User: The target is a DUF4826 domain-containing protein from Caulobacteraceae.

Target sequence: MTDQDEEAWCDARRSEVVEYLDRASLHHGEIGEWPAWHIAPYVSLWAIESVIAPGSVGWWALCGDLPTDYCAANDCRSPREAVAKIARTWLKSVAETAPDDTTLQGLGLDASLGPMLTSRANALLDWERDPAIWAEDR

Starting minibinder: SMTWMERTREGGRVYREVTRFLQRAEAGEATAREVRAALRFIRRDRSLLGANFRIYRERAEAVLRRLE

A model of the two together, with the target as the first chain:
Amino acid sequence: MTDQDEEAWCDARRSEVVEYLDRASLHHGEIGEWPAWHIAPYVSLWAIESVIAPGSVGWWALCGDLPTDYCAANDCRSPREAVAKIARTWLKSVAETAPDDTTLQGLGLDASLGPMLTSRANALLDWERDPAIWAEDR
Amino acid sequence: SMTWMERTREGGRVYREVTRFLQRAEAGEATAREVRAALRFIRRDRSLLGANFRIYRERAEAVLRRLE
């Protein structure tokens, strides 16, 4: 992947986050101009400004070769924590889904995509556990 | 001291500066001194370069090996 391809990939992911949050009717401030964390072409995580506390992150949005999702930042203070929280939420959702359960429909998925969601959640947790790909906080 | 919102405003600029320099250096248009300065910058600001900072560091190191 060239540097130009990586930048274009990030731009496309940001556009998907914009469209996703519009569909979700989320009341939010600024969507970060650049990912807070990313591994092209697999995953990007975006800081989304709080409306009620300007300057603070209100939400984290995940986008890439995986379902788009978000979480509230009130119990995720870093991209690393957000990745872990979203991944664990996916695993819980898959584990709790019965054949007639609508849980995966909330992610825009039918129940037959449970294995894919599990695979993506495990990849996120593998990345979360790898200290080599996270900048040390200073 | 930078907030996450501030980091995301700076991240794209830092990414473009680093990759622009590396392209020039890989084309033979940089001195060893300039490449060493870029390495110090990459190591200092790795939180702004995301998970791929190791790739940029390795590219700079490869250029330096060719120059030295």

All structures and effects here come from computation, not from experiment.

Do the binder mutations methionine 5 to leucine and tyrosine 15 to arginine bring about stronger predicted binding?

Advisor: No, predicted binding weakens, so the starting design remains the running best. Leu5 keeps the target's Ala47 and Glu49 but trades Glu30 and Val57 for Gly55 and Ser56. Arg15 adds salt bridges to the target's Glu6 and Glu7, yet these do not make the pair an improvement.

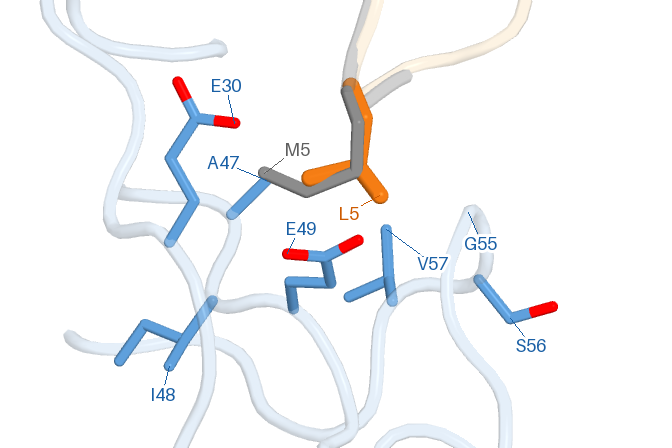
Methionine 5 to leucine near Glu30, Ala47, Glu49 and Val57, with the old side chain gray, the new one orange and target residues blue. These views use one predicted model apiece and draw its polar contacts as dashes; only those that persist from model to model count as bonds in the text.

User: Do tyrosine 15 to tryptophan and valine 18 to isoleucine confer improved recognition of the target?

Advisor: Yes, predicted recognition improves, and both enter the running best. Trp15 gives up tyrosine's hydrogen bond to the target's Asp3 backbone but lies against Asp3, Glu6, Glu7 and Trp34. Position 18 has no lasting contact either way. The broader ring may explain the gain, though neither mutation is tested alone.

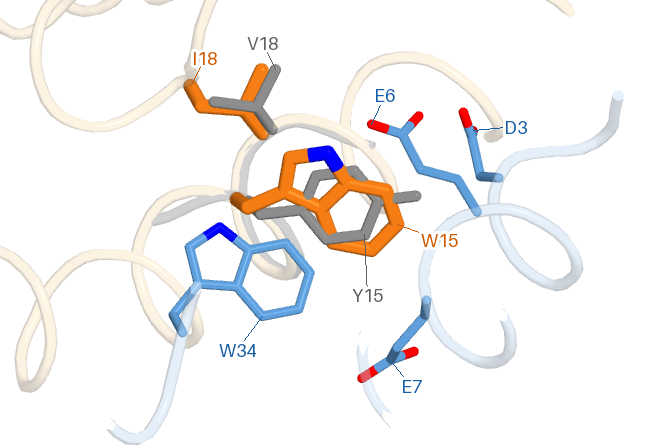
Tyrosine 15 to tryptophan and valine 18 to isoleucine, with the target's Asp3, Glu6, Glu7 and Trp34.

User: I'm tempted to drop the mutant with tryptophan 15 to aspartate and tyrosine 56 to lysine. Would that mean missing a better binder?

Advisor: No, drop it; predicted binding declines sharply. Asp15 retains only the target's Trp34 and brings negative charge toward an acidic helix, which probably repels it. Lys56 loses tyrosine's hydrogen bond to the target's Glu6.

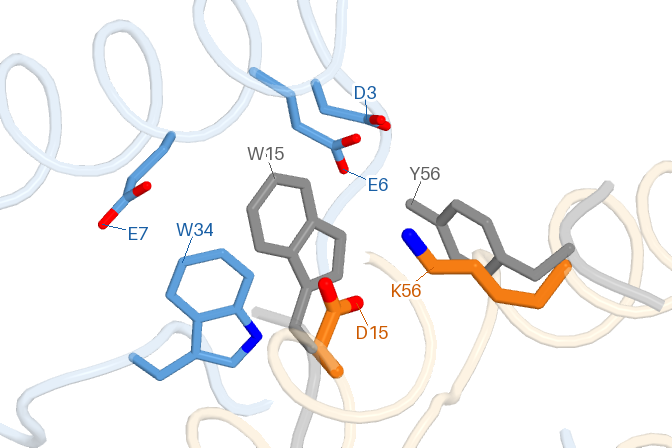
Tryptophan 15 to aspartate and tyrosine 56 to lysine, with the target's Asp3, Glu6, Glu7 and Trp34.

User: Do arginine 16 to valine and glutamine 23 to histidine strengthen binding over the running best?

Advisor: No, predicted binding is far weaker, with no reliable placement of the binder. In the running best, Arg16 forms a salt bridge with the target's Glu7, and Gln23 hydrogen-bonds to its Asp3. Disturbing these links to the acidic helix may be the cause.

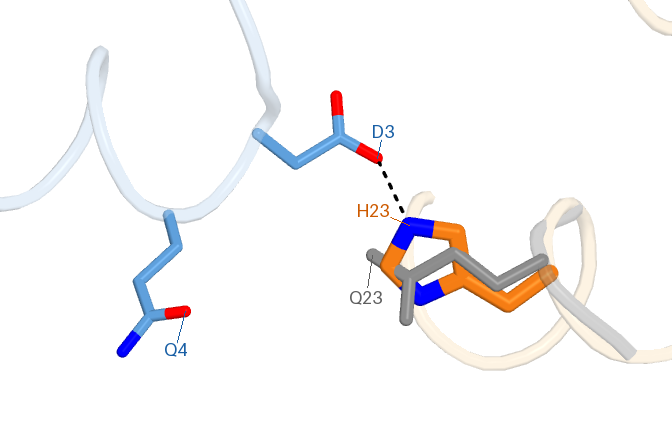
Glutamine 23 to histidine, with the target's Asp3 and Gln4.

User: Is the target better recognized with tryptophan 4 to leucine and arginine 59 to isoleucine?

Advisor: No, computed recognition worsens greatly, and the binding position becomes uncertain. Trp4 rests on the target's Ala36, Trp60 and Pro79, a surface leucine is probably too small to cover. Isoleucine also cannot reproduce Arg59's salt bridge to the target's Asp3.

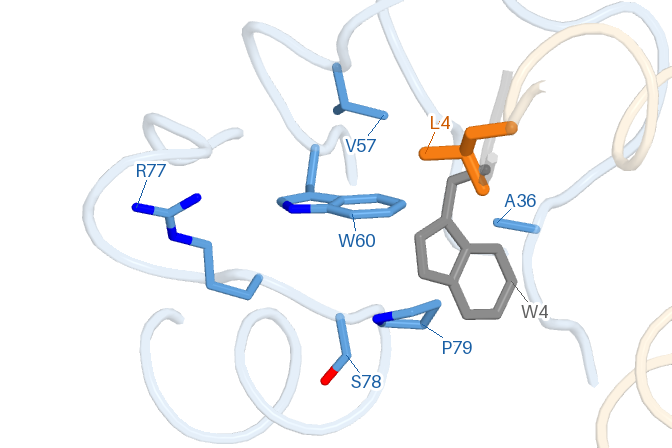
Tryptophan 4 to leucine, laid onto the earlier pose, with the target's Ala36, Trp60 and Pro79.

User: Would I miss a better binder by dropping glycine 11 to alanine with arginine 44 to alanine?

Advisor: Yes, keep it; it is predicted to bind better and becomes the running best. The mutated sites explain little: Ala11, like glycine, only grazes the target's Trp34, and position 44 stays out of contact. Alanine may steady the first helix. Elsewhere, the binder's Trp4 gains a hydrogen bond to the target's Arg77 backbone and Ala51 pairs backbones with Ile133, while Thr8 loses its backbone bond to Trp34.

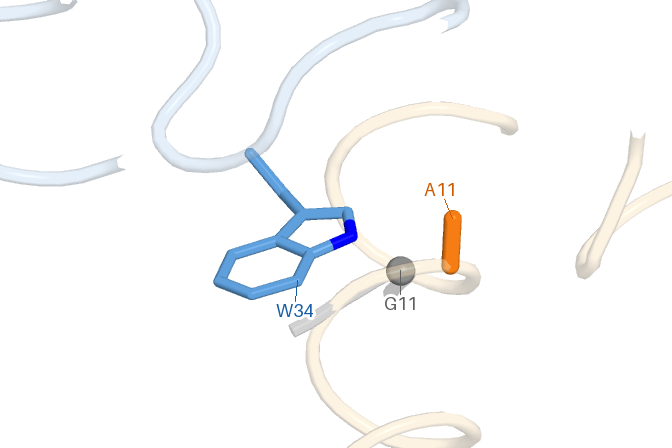
Glycine 11 to alanine beside the target's Trp34.

User: Do glycine 50 to phenylalanine and asparagine 52 to histidine bring about stronger binding?

Advisor: No, modelled binding weakens greatly. Phe50, in a binder loop, reaches the target's Trp134 and Ala135. His52 replaces asparagine's hydrogen bond to the target's His38 backbone with bonds to Glu6 and His38. The binder's Ala51 leaves the target's Ile39, but the contacts do not readily explain so large a decline.

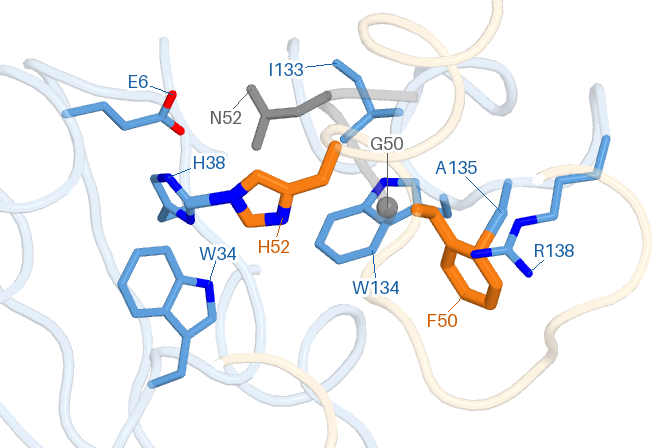
Glycine 50 to phenylalanine and asparagine 52 to histidine, with the target's Glu6, His38, Trp134 and Ala135.

User: Does recognition improve with alanine 51 to methionine and asparagine 52 to histidine?

Advisor: No, predicted recognition is much worse. Met51 still touches the target's Ile39 and Ile133 but loses Trp37 and the backbone pairing with Ile133. His52 bonds to the target's Glu6, while the binder's Tyr56 stops doing so. A longer side chain at 51 may hold the loop's backbone away from the target.

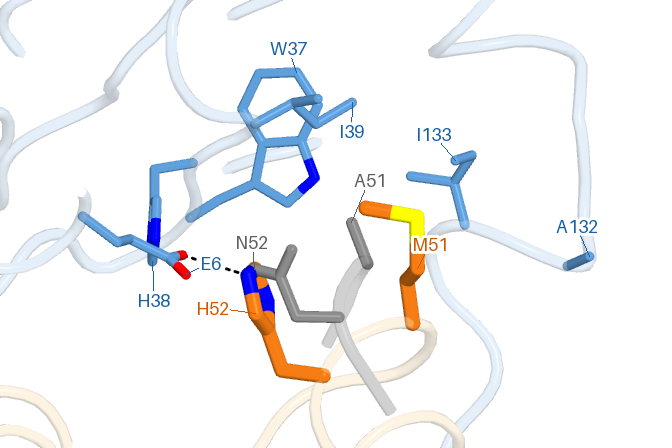
Alanine 51 to methionine and asparagine 52 to histidine, with the target's Glu6, Trp37, His38, Ile39 and Ile133.

User: I'm tempted to skip alanine 11 to asparagine with tryptophan 15 to tyrosine. Would I miss a better binder?

Advisor: No, skip it; expected binding falls steeply. Asn11 meets the target's Trp34 and bonds to its Pro35 backbone, and Tyr15 regains the bond to the Asp3 backbone. However, the binder loses Trp4's bond to Arg77 and Ala51's to Ile133, which suggests that these local gains shift its seating.

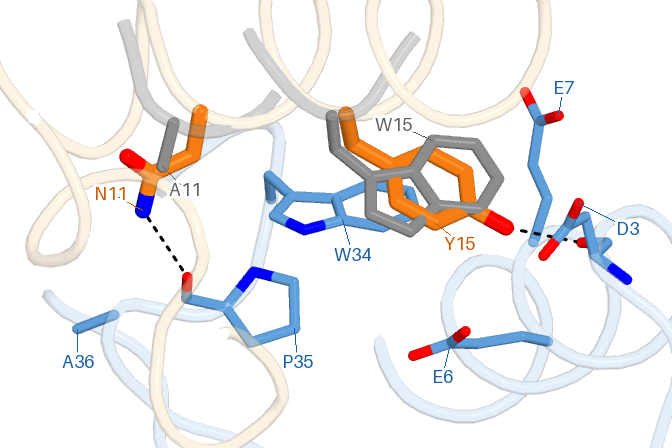
Alanine 11 to asparagine and tryptophan 15 to tyrosine, with the target's Asp3, Glu6, Trp34 and Pro35.

User: Does stronger binding result from alanine 51 to leucine and arginine 54 to methionine?

Advisor: No, predicted binding is much weaker. Leu51 merely brushes the target's His38 and Ile133, losing alanine's packing and backbone bond. Position 54 only skims the target's Ala132 either way, so crowding at 51 is the likelier cause.

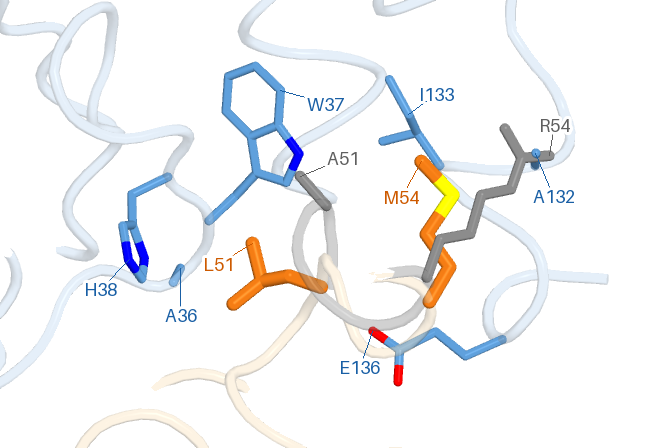
Alanine 51 to leucine and arginine 54 to methionine, with the old binder laid onto the new pose near the target's His38, Ala132 and Ile133.

User: Do alanine 51 to valine and tyrosine 56 to isoleucine confer improved recognition?

Advisor: No, modelled recognition worsens considerably. Val51 sits on the target's Trp34 instead of Trp37, Ile39 and Ile133, and Ile56 cannot hydrogen-bond to its Glu6. Even a small branched side chain may be too much for alanine's site.

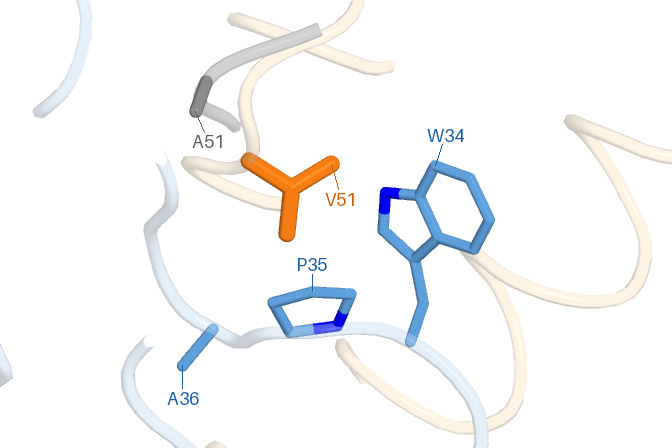
Alanine 51 to valine, with the old binder laid onto the new pose near the target's Trp34, Pro35 and Ala36.

User: If I drop aspartate 45 to asparagine with glycine 50 to leucine, do I miss a better binder?

Advisor: Yes, keep it; predicted binding improves, and both join the running best. Glycine only grazed the target's Ile133, whereas Leu50 nestles against Trp37 and Trp134, although the binder's Ala51 gives up Trp37. Burying leucine against these rings plausibly helps. Asn45 makes no lasting contact, but removing a negative charge could also matter with this acidic target.

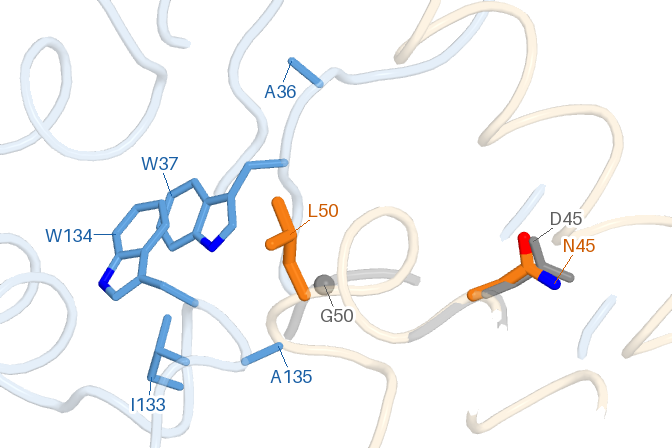
Aspartate 45 to asparagine and glycine 50 to leucine, with the target's Trp37, Ile133 and Trp134.

User: Do threonine 8 to leucine and arginine 46 to tryptophan bring about stronger binding than the running best?

Advisor: No, predicted binding drops sharply, and no dependable complex emerges. Thr8 sits against the target's Ala36, where leucine may not fit. Arg46 lies on the target's Ala135 and holds Asp137 by a salt bridge and a bond to its backbone, a charge pairing tryptophan cannot supply.

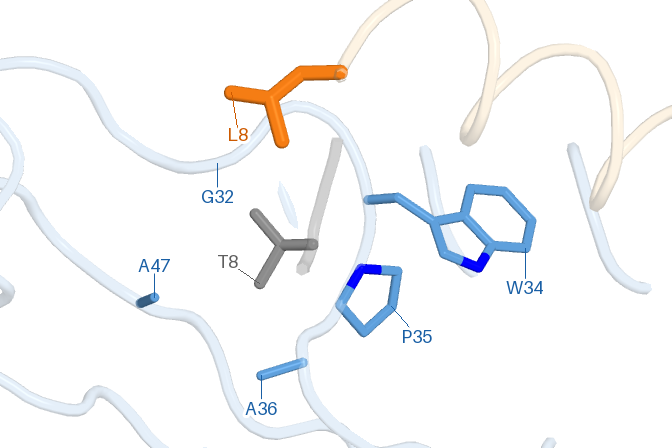
Threonine 8 to leucine, laid onto the earlier pose, with the target's Trp34, Ala36 and Ala47.

User: Do glycine 12 to valine and arginine 46 to isoleucine improve recognition?

Advisor: No, computed recognition is far worse, again without a trustworthy pose. Isoleucine removes the charge that pairs with the target's Asp137. Gly12 just touches the target's Trp34, so valine may lack room there.

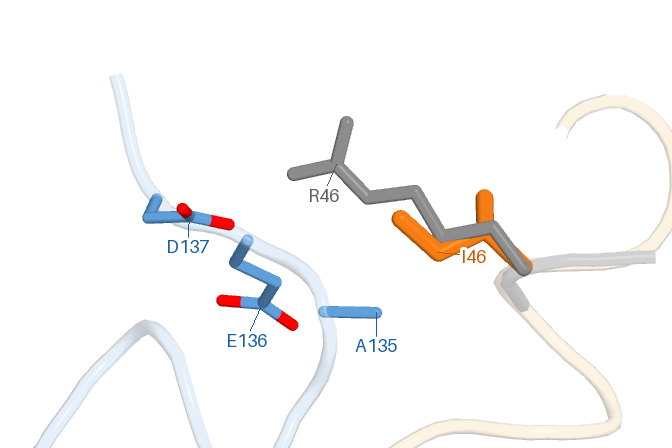
Arginine 46 to isoleucine, laid onto the earlier pose, with the target's Ala135, Glu136 and Asp137.

User: I'm tempted to drop tryptophan 4 to methionine with glycine 12 to tryptophan. Would that cost me a better binder?

Advisor: No, drop it; predicted binding declines greatly, and the binder lands in a different pose. Met4 meets the target's Ser119 and Asn122, while Trp12 meets Asp65, Leu66, Pro67 and Met116. Losing the ring at 4 and adding bulk at 12 could each disfavor the original site.

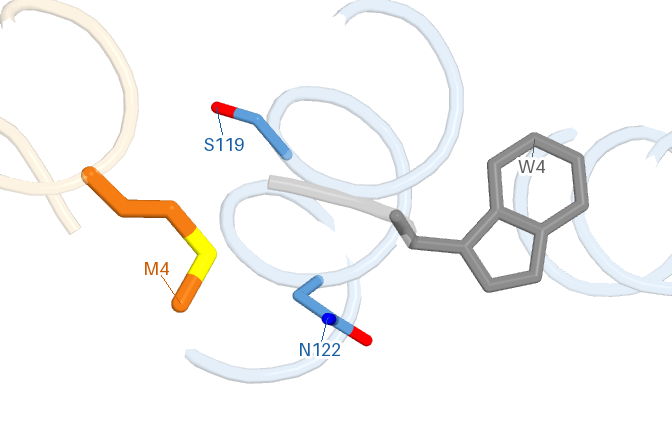
Tryptophan 4 to methionine, with the old binder laid onto the new pose near the target's Ser119 and Asn122.

User: Is binding stronger with glycine 12 to phenylalanine and alanine 51 to isoleucine?

Advisor: No, it is predicted to be far weaker, with no settled placement. Both mutations add bulk where small residues approach the target, Gly12 at Trp34 and Ala51 at Ile39 and Ile133, so either could obstruct the fit.

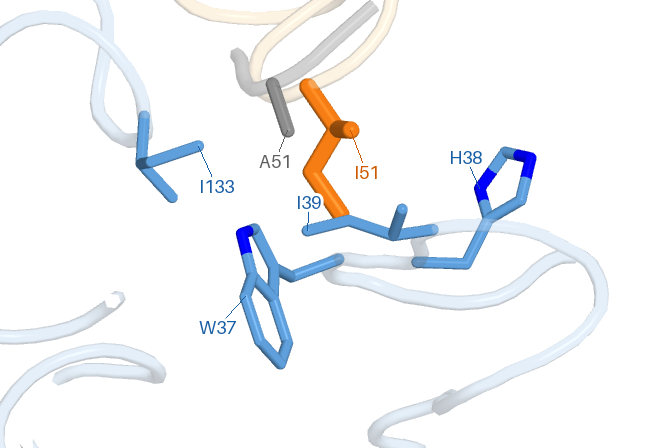
Alanine 51 to isoleucine, laid onto the earlier pose, with the target's Trp37, Ile39 and Ile133.

User: Do tryptophan 4 to phenylalanine and tryptophan 15 to arginine confer improved recognition?

Advisor: No, predicted recognition worsens markedly. Phe4 keeps the target's Trp60 and Pro79 and adds Ala47, but it loses Ser78 and, lacking tryptophan's ring NH, the bond to the Arg77 backbone. Arg15 keeps the target's Trp34 and forms a salt bridge with Glu7, while losing Asp3 and Glu6.

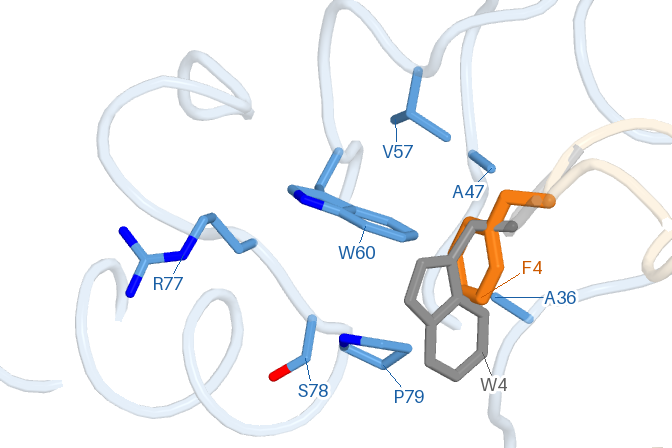
Tryptophan 4 to phenylalanine, with the target's Trp60, Arg77, Ser78 and Pro79.

User: Would dropping threonine 8 to serine with tryptophan 15 to arginine mean missing a better binder?

Advisor: No, it is predicted to bind about the same, so the running best stands. Ser8 lightly touches the target's Ala36 and nearby residues. Arg15 keeps Trp34, bonds to the Asp3 backbone and forms a salt bridge with Glu6. Arginine can therefore serve here, which points toward Phe4 and Leu5 as the liabilities in the earlier Arg15 mutants, though its partner mutations differ.

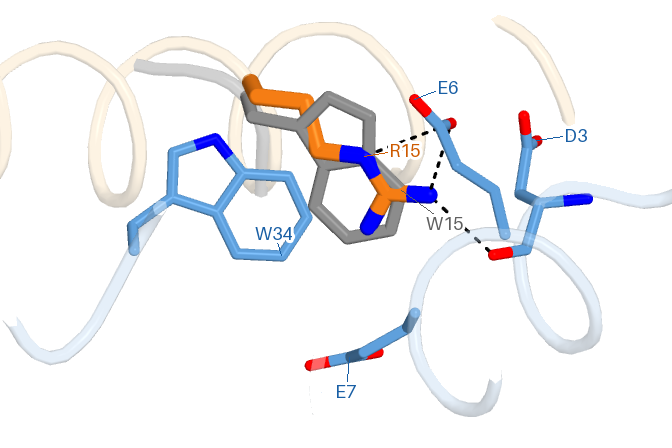
Tryptophan 15 to arginine, with the target's Asp3, Glu6, Glu7 and Trp34.

User: Which design is best overall, and what does this target want from a binder?

Advisor: The best design carries Ala11, Trp15, Ile18, Ala44, Asn45 and Leu50, and is predicted to bind far better than the start.

Its sequence: SMTWMERTREAGRVWREITRFLQRAEAGEATAREVRAALRFIRANRSLLLANFRIYRERAEAVLRRLE

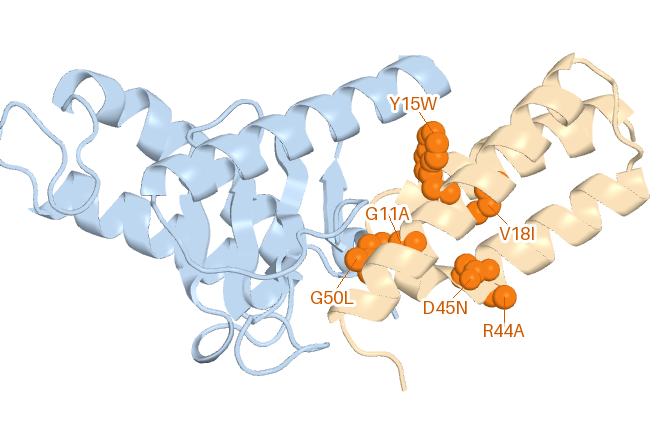
The final complex, with the target pale blue, the binder pale orange and side chains that differ from the start as orange spheres.

Because the mutations come in pairs, single-position preferences are inferences. The predictions favor tryptophan at binder position 4, covering the target's Trp60 and Pro79 and bonding to the Arg77 backbone, with Met5 against Ala47, Glu49 and Val57. Near the target's Trp34 and Ala36, they favor small residues: threonine or serine at 8, alanine at 11 and glycine at 12.

For the target's acidic Asp3, Glu6 and Glu7, they favor tryptophan or possibly arginine at 15, supported by hydrogen-bond donors and positive charge from the binder's Gln23, Tyr56 and Arg59. In and around the binder's loop, they favor Arg46 paired with the target's Asp137, Leu50 against Trp37 and Trp134, Ala51 close to Ile133, and Asn52 bonded to the His38 backbone.

They disfavor a smaller side chain at 4, added bulk at 8, 12 or 51, aspartate at 15, histidine at 52, and removing the binder's partners for the target's acidic residues.